# Reading an interface: nanobody mutants against a Tudor domain-containing protein

The target is a Tudor domain-containing protein from *Plakobranchus ocellatus*, and the sequence shown may be one domain of it. The binder is a nanobody. Both are numbered sequentially along the chain shown.

Target sequence: MDSLHSLKLSEKAPELGDLQPGQMLAVACEDAWYPALVETPSAGGQNVTVSFAQLGKGLGAFRWPDGKDVHPVSRRSILDADLEIEPRAGGRLWVVKNAKNIQEKFKNM

Starting nanobody: QVQLVESGGGSVQPGGSLRLSCVVSGYTPGIHAMGWFRQVPGKGLEWVSGIFTSNSKTYYADSVKGRFTISQDNAKNTVYLQMNSLKPEDTAMYYCAAATLGTFDPDLMDYWGKGTQVTVSS

Co-folded model of the target and the binder:
Amino acid sequence: MDSLHSLKLSEKAPELGDLQPGQMLAVACEDAWYPALVETPSAGGQNVTVSFAQLGKGLGAFRWPDGKDVHPVSRRSILDADLEIEPRAGGRLWVVKNAKNIQEKFKNM
Amino acid sequence: QVQLVESGGGSVQPGGSLRLSCVVSGYTPGIHAMGWFRQVPGKGLEWVSGIFTSNSKTYYADSVKGRFTISQDNAKNTVYLQMNSLKPEDTAMYYCAAATLGTFDPDLMDYWGKGTQVTVSS
Repeated sequence: MDSLHSLKLSEKAPELGDLQPGQMLAVACEDAWYPALVETPSAGGQNVTVSFAQLGKGLGAFRWPDGKDVHPVSRRSILDADLEIEPRAGGRLWVVKNAKNIQEKFKNM
Repeated sequence: QVQLVESGGGSVQPGGSLRLSCVVSGYTPGIHAMGWFRQVPGKGLEWVSGIFTSNSKTYYADSVKGRFTISQDNAKNTVYLQMNSLKPEDTAMYYCAAATLGTFDPDLMDYWGKGTQVTVSS
């Protein structure tokens, strides 16, 4: 894993069950948490392959990069597995509605 | 290869209704989002509505909320746009599009239909 996505790990993996392609996650990295989209099915293994979003301005704001940023992530880095998102700017930008709750989980890692 | 075919366009008076269909054919693994876009000649594309294919969660532009409803029927590989309370400003060419990301950004949609015309006039 290069330094762009240095994961932050919880002590124990949360109980998330199966993860399905297209599901939106919040993933903890050392610098911040990032929205990410599940790319492949995950049936309770230690890792899940995701596409990372890029952070926008303000807590919970994000956009998708021009090219996919695909990486495996540990389930121990997943803060939330059912993000509540709303589109902005005609679908070009997004905000995470529950971003404050996720930020509190991130701070308490 | 993925093909998207829109249908259901036409002419209607203000206050009328139309239902657009987008039939998806070909090999579709990895499509996570589908959306409707519209374009008036000489103007840019406007996102109208979108749906995530895995959980059917729906999203709408402010200009159409409460009037338009997007839905999907996975058994028929079809996405619909029910357009109620149509206004003259809804007149446009309507396009269906699909993406392998969870996005409705027109610059990031991977597949596009050819469009179906909707005309709302007295």

Every structure and every ranking here is computed; nothing has been measured.

The starting nanobody meets a mostly apolar surface with charged residues at its edge. In CDR1, H32 touches the target's P21, G22 and L37. Framework W47 sits against P87 and G90, while CDR2 residues F52 and Y59 cover I85 and W94. CDR3 supplies the rest: T100 and L101 reach K68, L101, G102, T103 and L108 meet W64, F104 meets W94, and D105 pairs with G91 and R92. Each mutant below is compared with the reference, meaning the best-ranked design so far.

## 1. Y59I

What happens when CDR2 residue Y59 becomes isoleucine?

Prediction: the mutant ranks far lower, and the reference stays. Y59 lies against the target's I85, P87 and W94. The model of I59 is too uncertain to read contacts from. Isoleucine is apolar but has no aromatic ring, which probably matters beside W94.

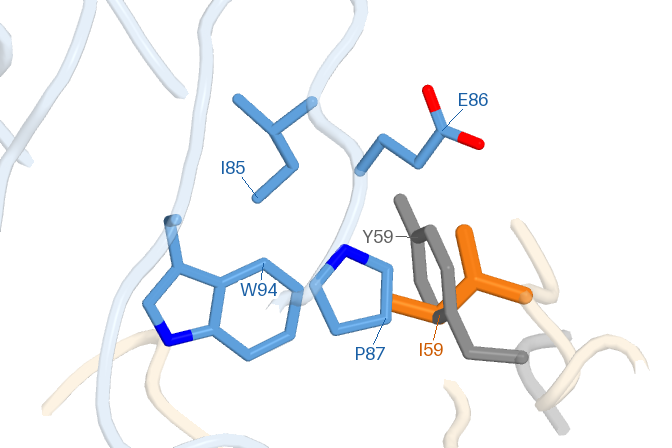
Close-up of Y59I, with the old side chain in gray, the new one in orange and target residues I85, E86, P87 and W94 in blue. These views use one predicted model apiece and draw its polar contacts as dashes; some don't hold up in repeat predictions, and the text doesn't count them.

## 2. Y59F, F104R, L108D

How does the mutant rank with Y59F in CDR2 plus F104R and L108D in CDR3?

Prediction: predicted affinity decreases sharply, so none of the three is kept. In the reference, F104 covers the target's W94 and L108 covers W64. Two charged side chains replacing apolar ones there are a likely cause, but the replacements came together and the pose is unreliable. Y59F cannot be judged alone.

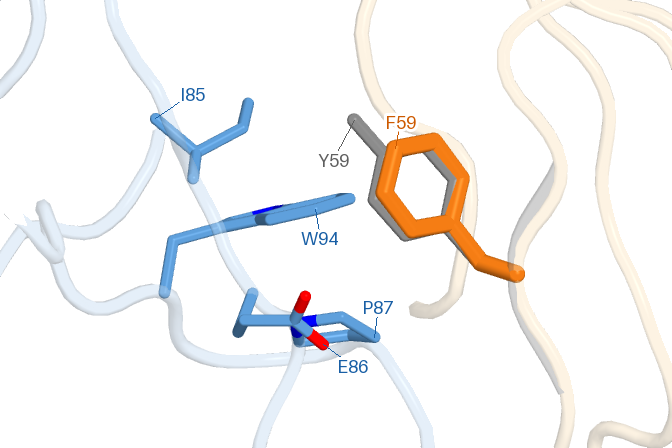
Close-up of Y59F laid onto the earlier design's pose, with target residues I85, E86, P87 and W94.

## 3. F52D

Does CDR2 position 52 accept aspartate in place of phenylalanine?

Prediction: this mutant falls far below the reference, which is unchanged. F52 rests on the target's I85 and W94, and no trustworthy pose emerges for D52. A negative charge facing two apolar side chains is the probable problem.

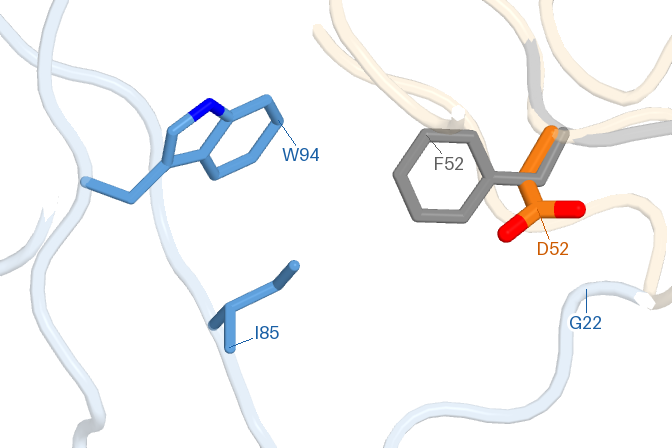
Close-up of F52D laid onto the earlier design's pose, with target residues G22, I85 and W94.

## 4. L101F

What does a larger, aromatic side chain do at L101 in CDR3?

Prediction: the rank is about the same, and the reference keeps L101. Leucine and phenylalanine both contact the target's W64 and K68. The added ring seems to bring no new partner.

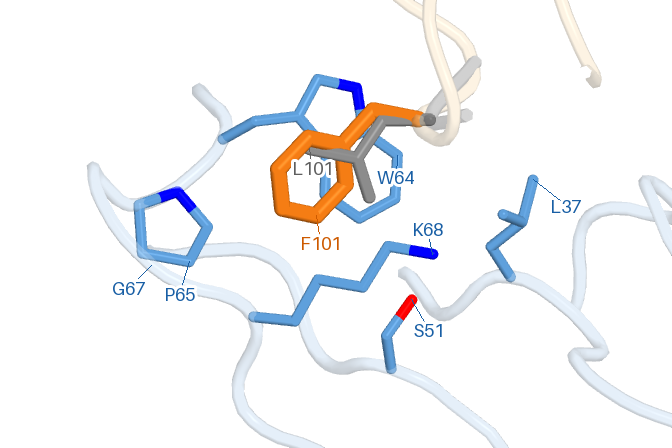
Close-up of L101F, with target residues L37, S51, W64, P65, G67 and K68.

## 5. L101V

And a smaller side chain, valine, at the same position?

Prediction: predicted affinity is essentially unchanged, and L101 stays. V101 still meets the target's W64 and K68. Any apolar side chain that maintains this pair of contacts may serve about equally well.

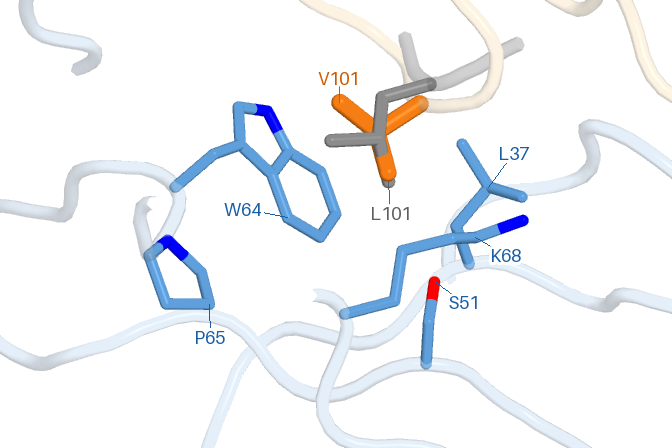
Close-up of L101V, with target residues L37, S51, W64, P65 and K68.

## 6. L108S

Can serine stand in for L108, near the end of CDR3?

Prediction: the mutant ranks lower, and the replacement is dropped. L108 lies against the target's W64, whereas S108 has no lasting contact with the target. Serine is probably too small and polar to cover the tryptophan.

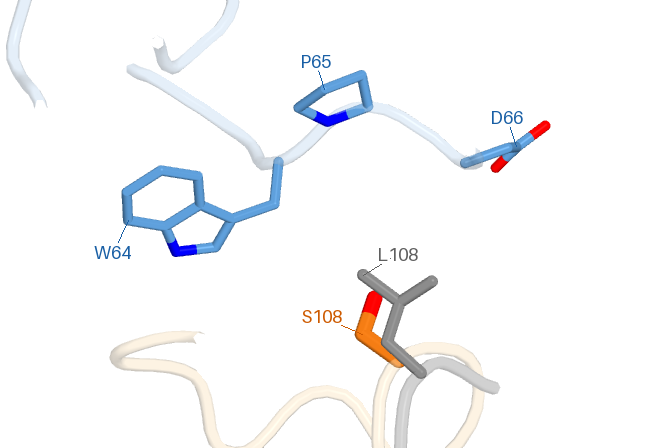
Close-up of L108S, with target residues W64, P65 and D66.

## 7. G102L

What changes when G102, in the middle of CDR3, gains a leucine side chain?

Prediction: predicted affinity increases, and G102L joins the reference. G102 offers only a backbone hydrogen bond to the target's W64. L102 keeps that bond and adds contacts with M24, L37 and I85; elsewhere, binder K57 forms a salt bridge with target E86. The new apolar contact is the likely main gain.

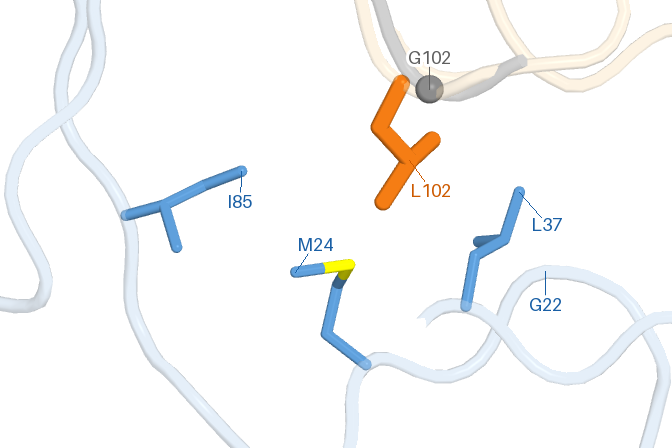
Close-up of G102L, with target residues G22, M24, L37 and I85.

## 8. T100R

With L102 in place, how does arginine fare at T100 in CDR3?

Prediction: it ranks lower than the reference, which retains T100. Threonine hydrogen-bonds to the target's K68. R100 still does so through its backbone, but its side chain brings a second positive charge close to that lysine, a plausible cost.

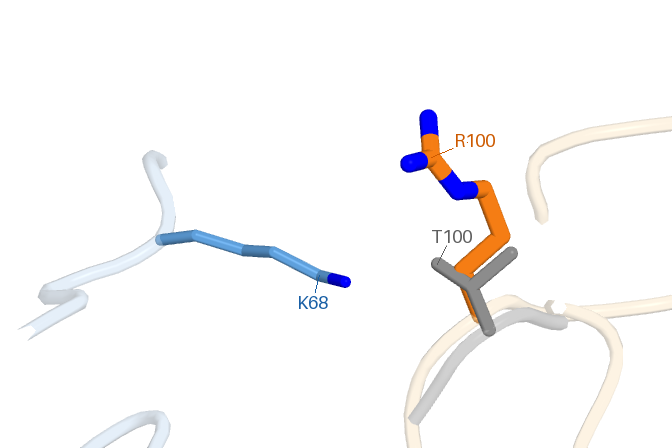
Close-up of T100R, with target residue K68.

## 9. H32D, D105H, L108F

What is the combined effect of H32D in CDR1 with D105H and L108F in CDR3?

Prediction: predicted affinity drops steeply, and all three are discarded. In the reference, H32 touches the target's P21 and G22, D105 forms a salt bridge with R92, and L108 contacts W64 and D66. The mutant's pose is too uncertain to compare. Losing the negative charge opposite R92 may contribute, but no single replacement can be blamed.

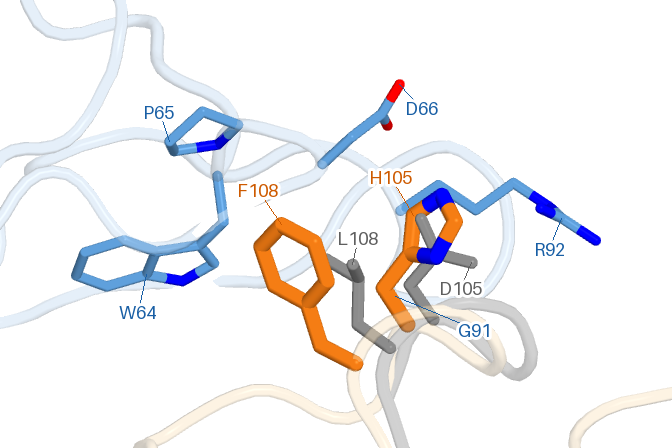
Close-up of L108F and D105H laid onto the earlier design's pose, with target residues W64, P65, D66, G91 and R92.

## 10. T100K

Does lysine suit position 100?

Prediction: the mutant ranks below the reference, so T100 remains. Its hydrogen bond to the target's K68 is gone, and K100 only grazes L37 and K68. Two lysines carry like charges, which probably discourages close contact.

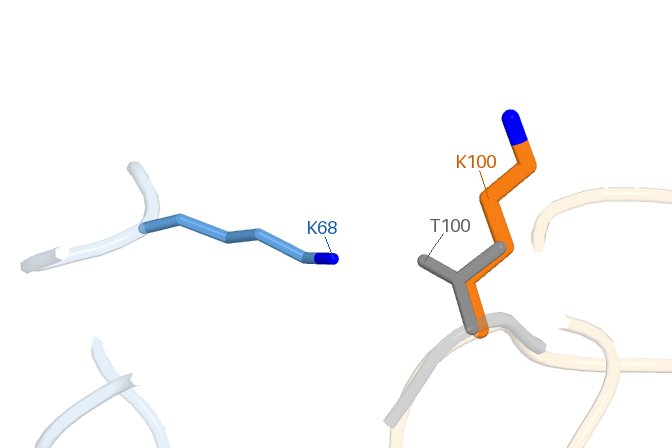
Close-up of T100K, with target residue K68.

## 11. H32Y, S54T, L108K

What do H32Y in CDR1, S54T in CDR2 and L108K in CDR3 do together?

Prediction: the mutant ranks higher, and all three replacements enter the reference. Y32 keeps the target's P21 and G22 and adds L37. T54 makes slight contact with P21, where S54 had no steady partner. K108 still covers W64 and gains a salt bridge with D66. Opposite charges and a larger aromatic surface both suit these neighbors, but the credit is shared.

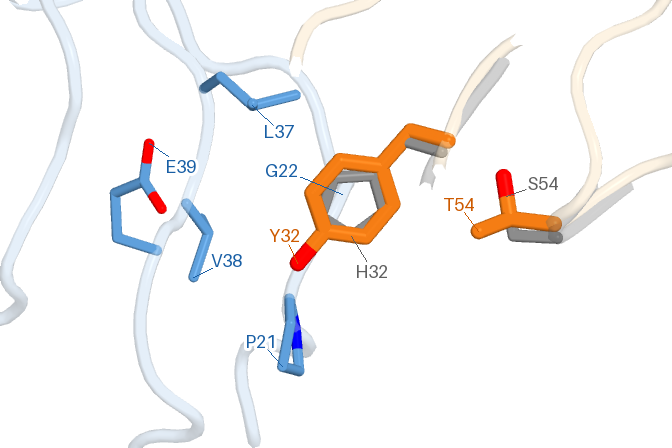
Close-up of H32Y and S54T, with target residues P21, G22, L37, V38 and E39.

## 12. P29S, T100R, P106V

How does the set P29S in CDR1, T100R and P106V in CDR3 compare?

Prediction: predicted affinity decreases, and none is carried forward. Position 29 has no steady target contact before or after. R100 keeps a backbone hydrogen bond to the target's K68 but loses a second one made by T100, while V106 just reaches R92. The lost bond may matter, though the set does not isolate it.

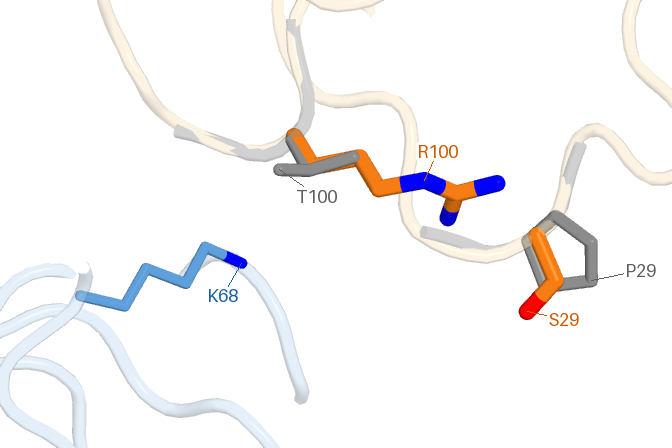
Close-up of T100R and P29S, with target residue K68.

## 13. T100R

Against this reference, what does T100R do alone?

Prediction: it again ranks lower, and T100 stays. Both hydrogen bonds to the target's K68 disappear, leaving arginine's positive charge near the lysine's. Like charges remain a reasonable explanation.

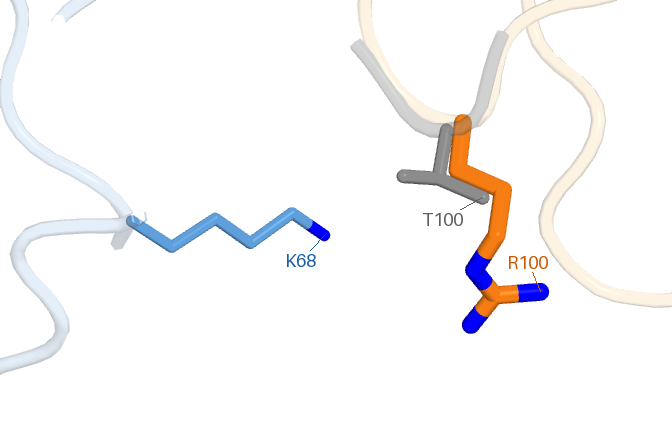
Close-up of T100R, with target residue K68.

## 14. F52N, T100R, P106V

What if T100R and P106V are joined by F52N in CDR2?

Prediction: this mutant ranks higher than the reference, and all three replacements are adopted. N52 gives up the target's I85 and W94 for a light touch on G22. R100 retains its backbone bond to K68, and V106 grazes R92. Elsewhere, W47 gains P87 and G91, and L102 gains a backbone hydrogen bond to W94; K57 loses its salt bridge with E86, and Y59 loses its bond to the I85 backbone and its contact with E86. These mixed changes do not settle the cause. F52N is a candidate, but it was not tested alone.

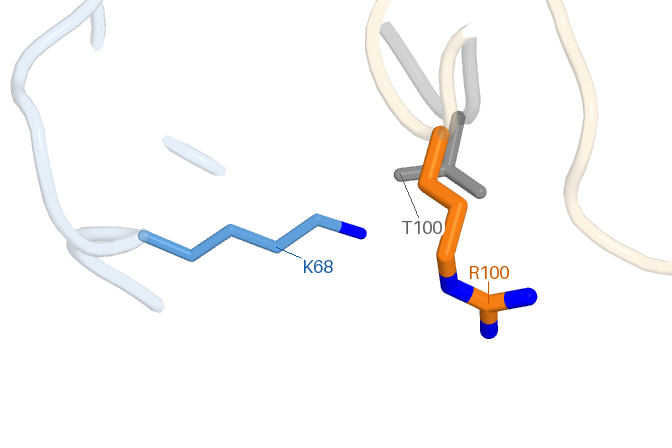
Close-up of T100R, with target residue K68.

## 15. D105Y

Can tyrosine replace D105 in CDR3?

Prediction: predicted affinity falls sharply, and D105 stays. Y105 keeps the backbone pairing with the target's G91 and still touches and hydrogen-bonds to R92, but it has no negative charge for a salt bridge. The D107–R92 salt bridge and W47's contact with G91 also vanish, while K108 gains a bond to the P65 backbone. Lost charge pairing with R92 is the likeliest reason.

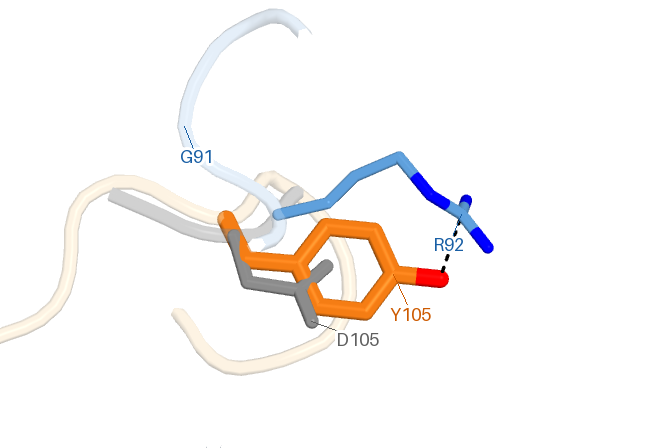
Close-up of D105Y, with target residues G91 and R92.

## 16. K108L

What happens when K108 returns to leucine?

Prediction: the two rank about level, and the reference keeps K108. L108 still covers the target's W64 but cannot form the salt bridge with D66. That bridge therefore seems to add little here.

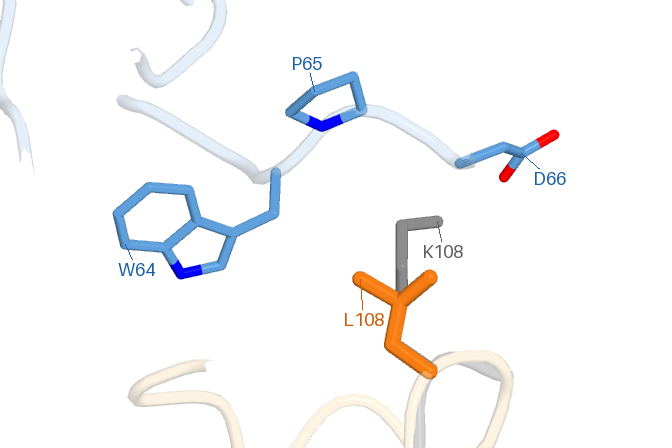
Close-up of K108L, with target residues W64, P65 and D66.

## 17. Y59Q, D105G, K108R

How do Y59Q in CDR2 and D105G and K108R in CDR3 rank as a set?

Prediction: far lower, so the reference is untouched. Q59 bonds to the target's I85 backbone and keeps P87 but loses W94. G105 keeps only the backbone pairing with G91. R108 still covers W64 and bonds to the W64 and P65 backbones, without the D66 salt bridge. F104 gains G91, while W47 loses it. The missing charge opposite R92 is a likely contributor, not a proven one.

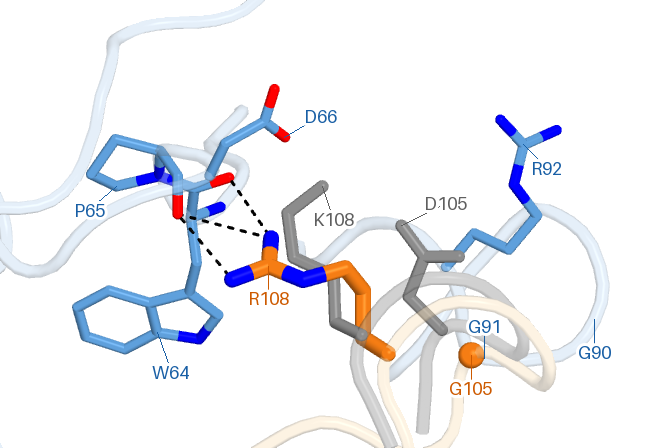
Close-up of K108R and D105G, with target residues W64, P65, D66, G90, G91 and R92.

## 18. D105R, D107W, K108N

And D105R, D107W and K108N, all in CDR3?

Prediction: predicted affinity decreases greatly, and nothing is kept. R105 retains the target's G91 and R92 and gains D66 and the W64 backbone. W107 merely brushes D66, losing its salt bridge with R92; N108 swaps W64 and D66 for the P65 backbone. T103 gains W64, but L102 loses W94. Replacing two acids near R92, one with a positive charge, probably hurts, though the shares are unknown.

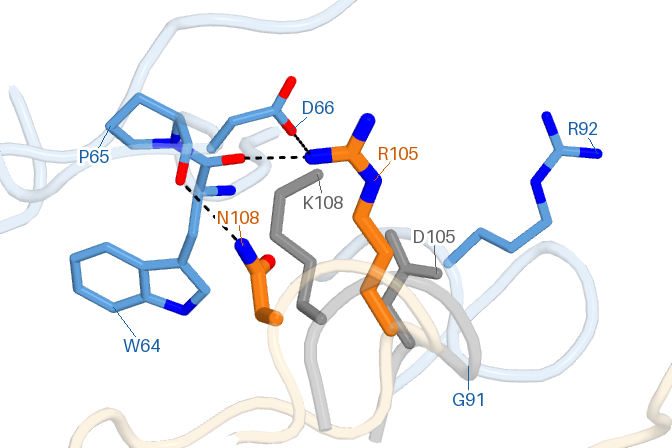
Close-up of D105R and K108N, with target residues W64, P65, D66, G91 and R92.

## 19. L101M

Does methionine alter the ranking at L101?

Prediction: hardly at all, and L101 remains. M101 meets the target's W64 and K68 as leucine does. Around it, N52 gains a bond to the G22 backbone, K65 a salt bridge with E86, and L102 a contact with L37, while K108 loses W64. These shifts bring no clear net change.

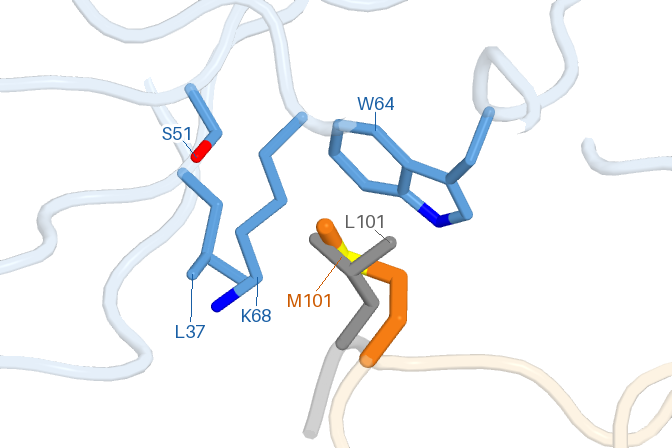
Close-up of L101M, with target residues L37, S51, W64 and K68.

## The best-ranked design

The best design is the mutant from section 14. It carries H32Y, F52N, S54T, T100R, G102L, P106V and L108K, and its predicted affinity is far above the start's.

Best-ranked nanobody: QVQLVESGGGSVQPGGSLRLSCVVSGYTPGIYAMGWFRQVPGKGLEWVSGINTTNSKTYYADSVKGRFTISQDNAKNTVYLQMNSLKPEDTAMYYCAAARLLTFDVDKMDYWGKGTQVTVSS

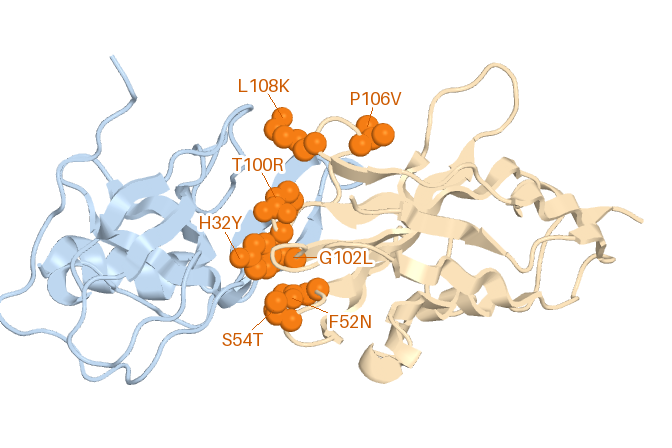
The whole complex, with the target in pale blue, the binder in pale orange and the side chains that differ from the start as orange spheres.

## What this target wants from a binder

The predictions favor an acid at 105, opposite the target's R92: every replacement tried there ranks far lower, though only tyrosine was tested alone. D107 also pairs with R92, but its own weight is unknown.

Position 102 favors an apolar side chain that reaches the pocket-lining M24 and I85. Position 101 tolerates leucine, valine, phenylalanine or methionine beside W64 and K68. At 108, leucine and lysine rank alike and both cover W64; serine does not, and ranks lower.

Tyrosine looks best kept at 59, near P87 and W94, since isoleucine alone is far worse. Tyrosine at 32 belongs to a favorable set, as does asparagine at 52, where aspartate alone ranks far lower.

Near K68, added positive charge calls for caution: lysine or arginine alone at 100 ranks lower, and arginine is accepted only alongside F52N and P106V. The broad advice is to cover the apolar surface, place acids by R92, and avoid negative charge facing I85 and W94.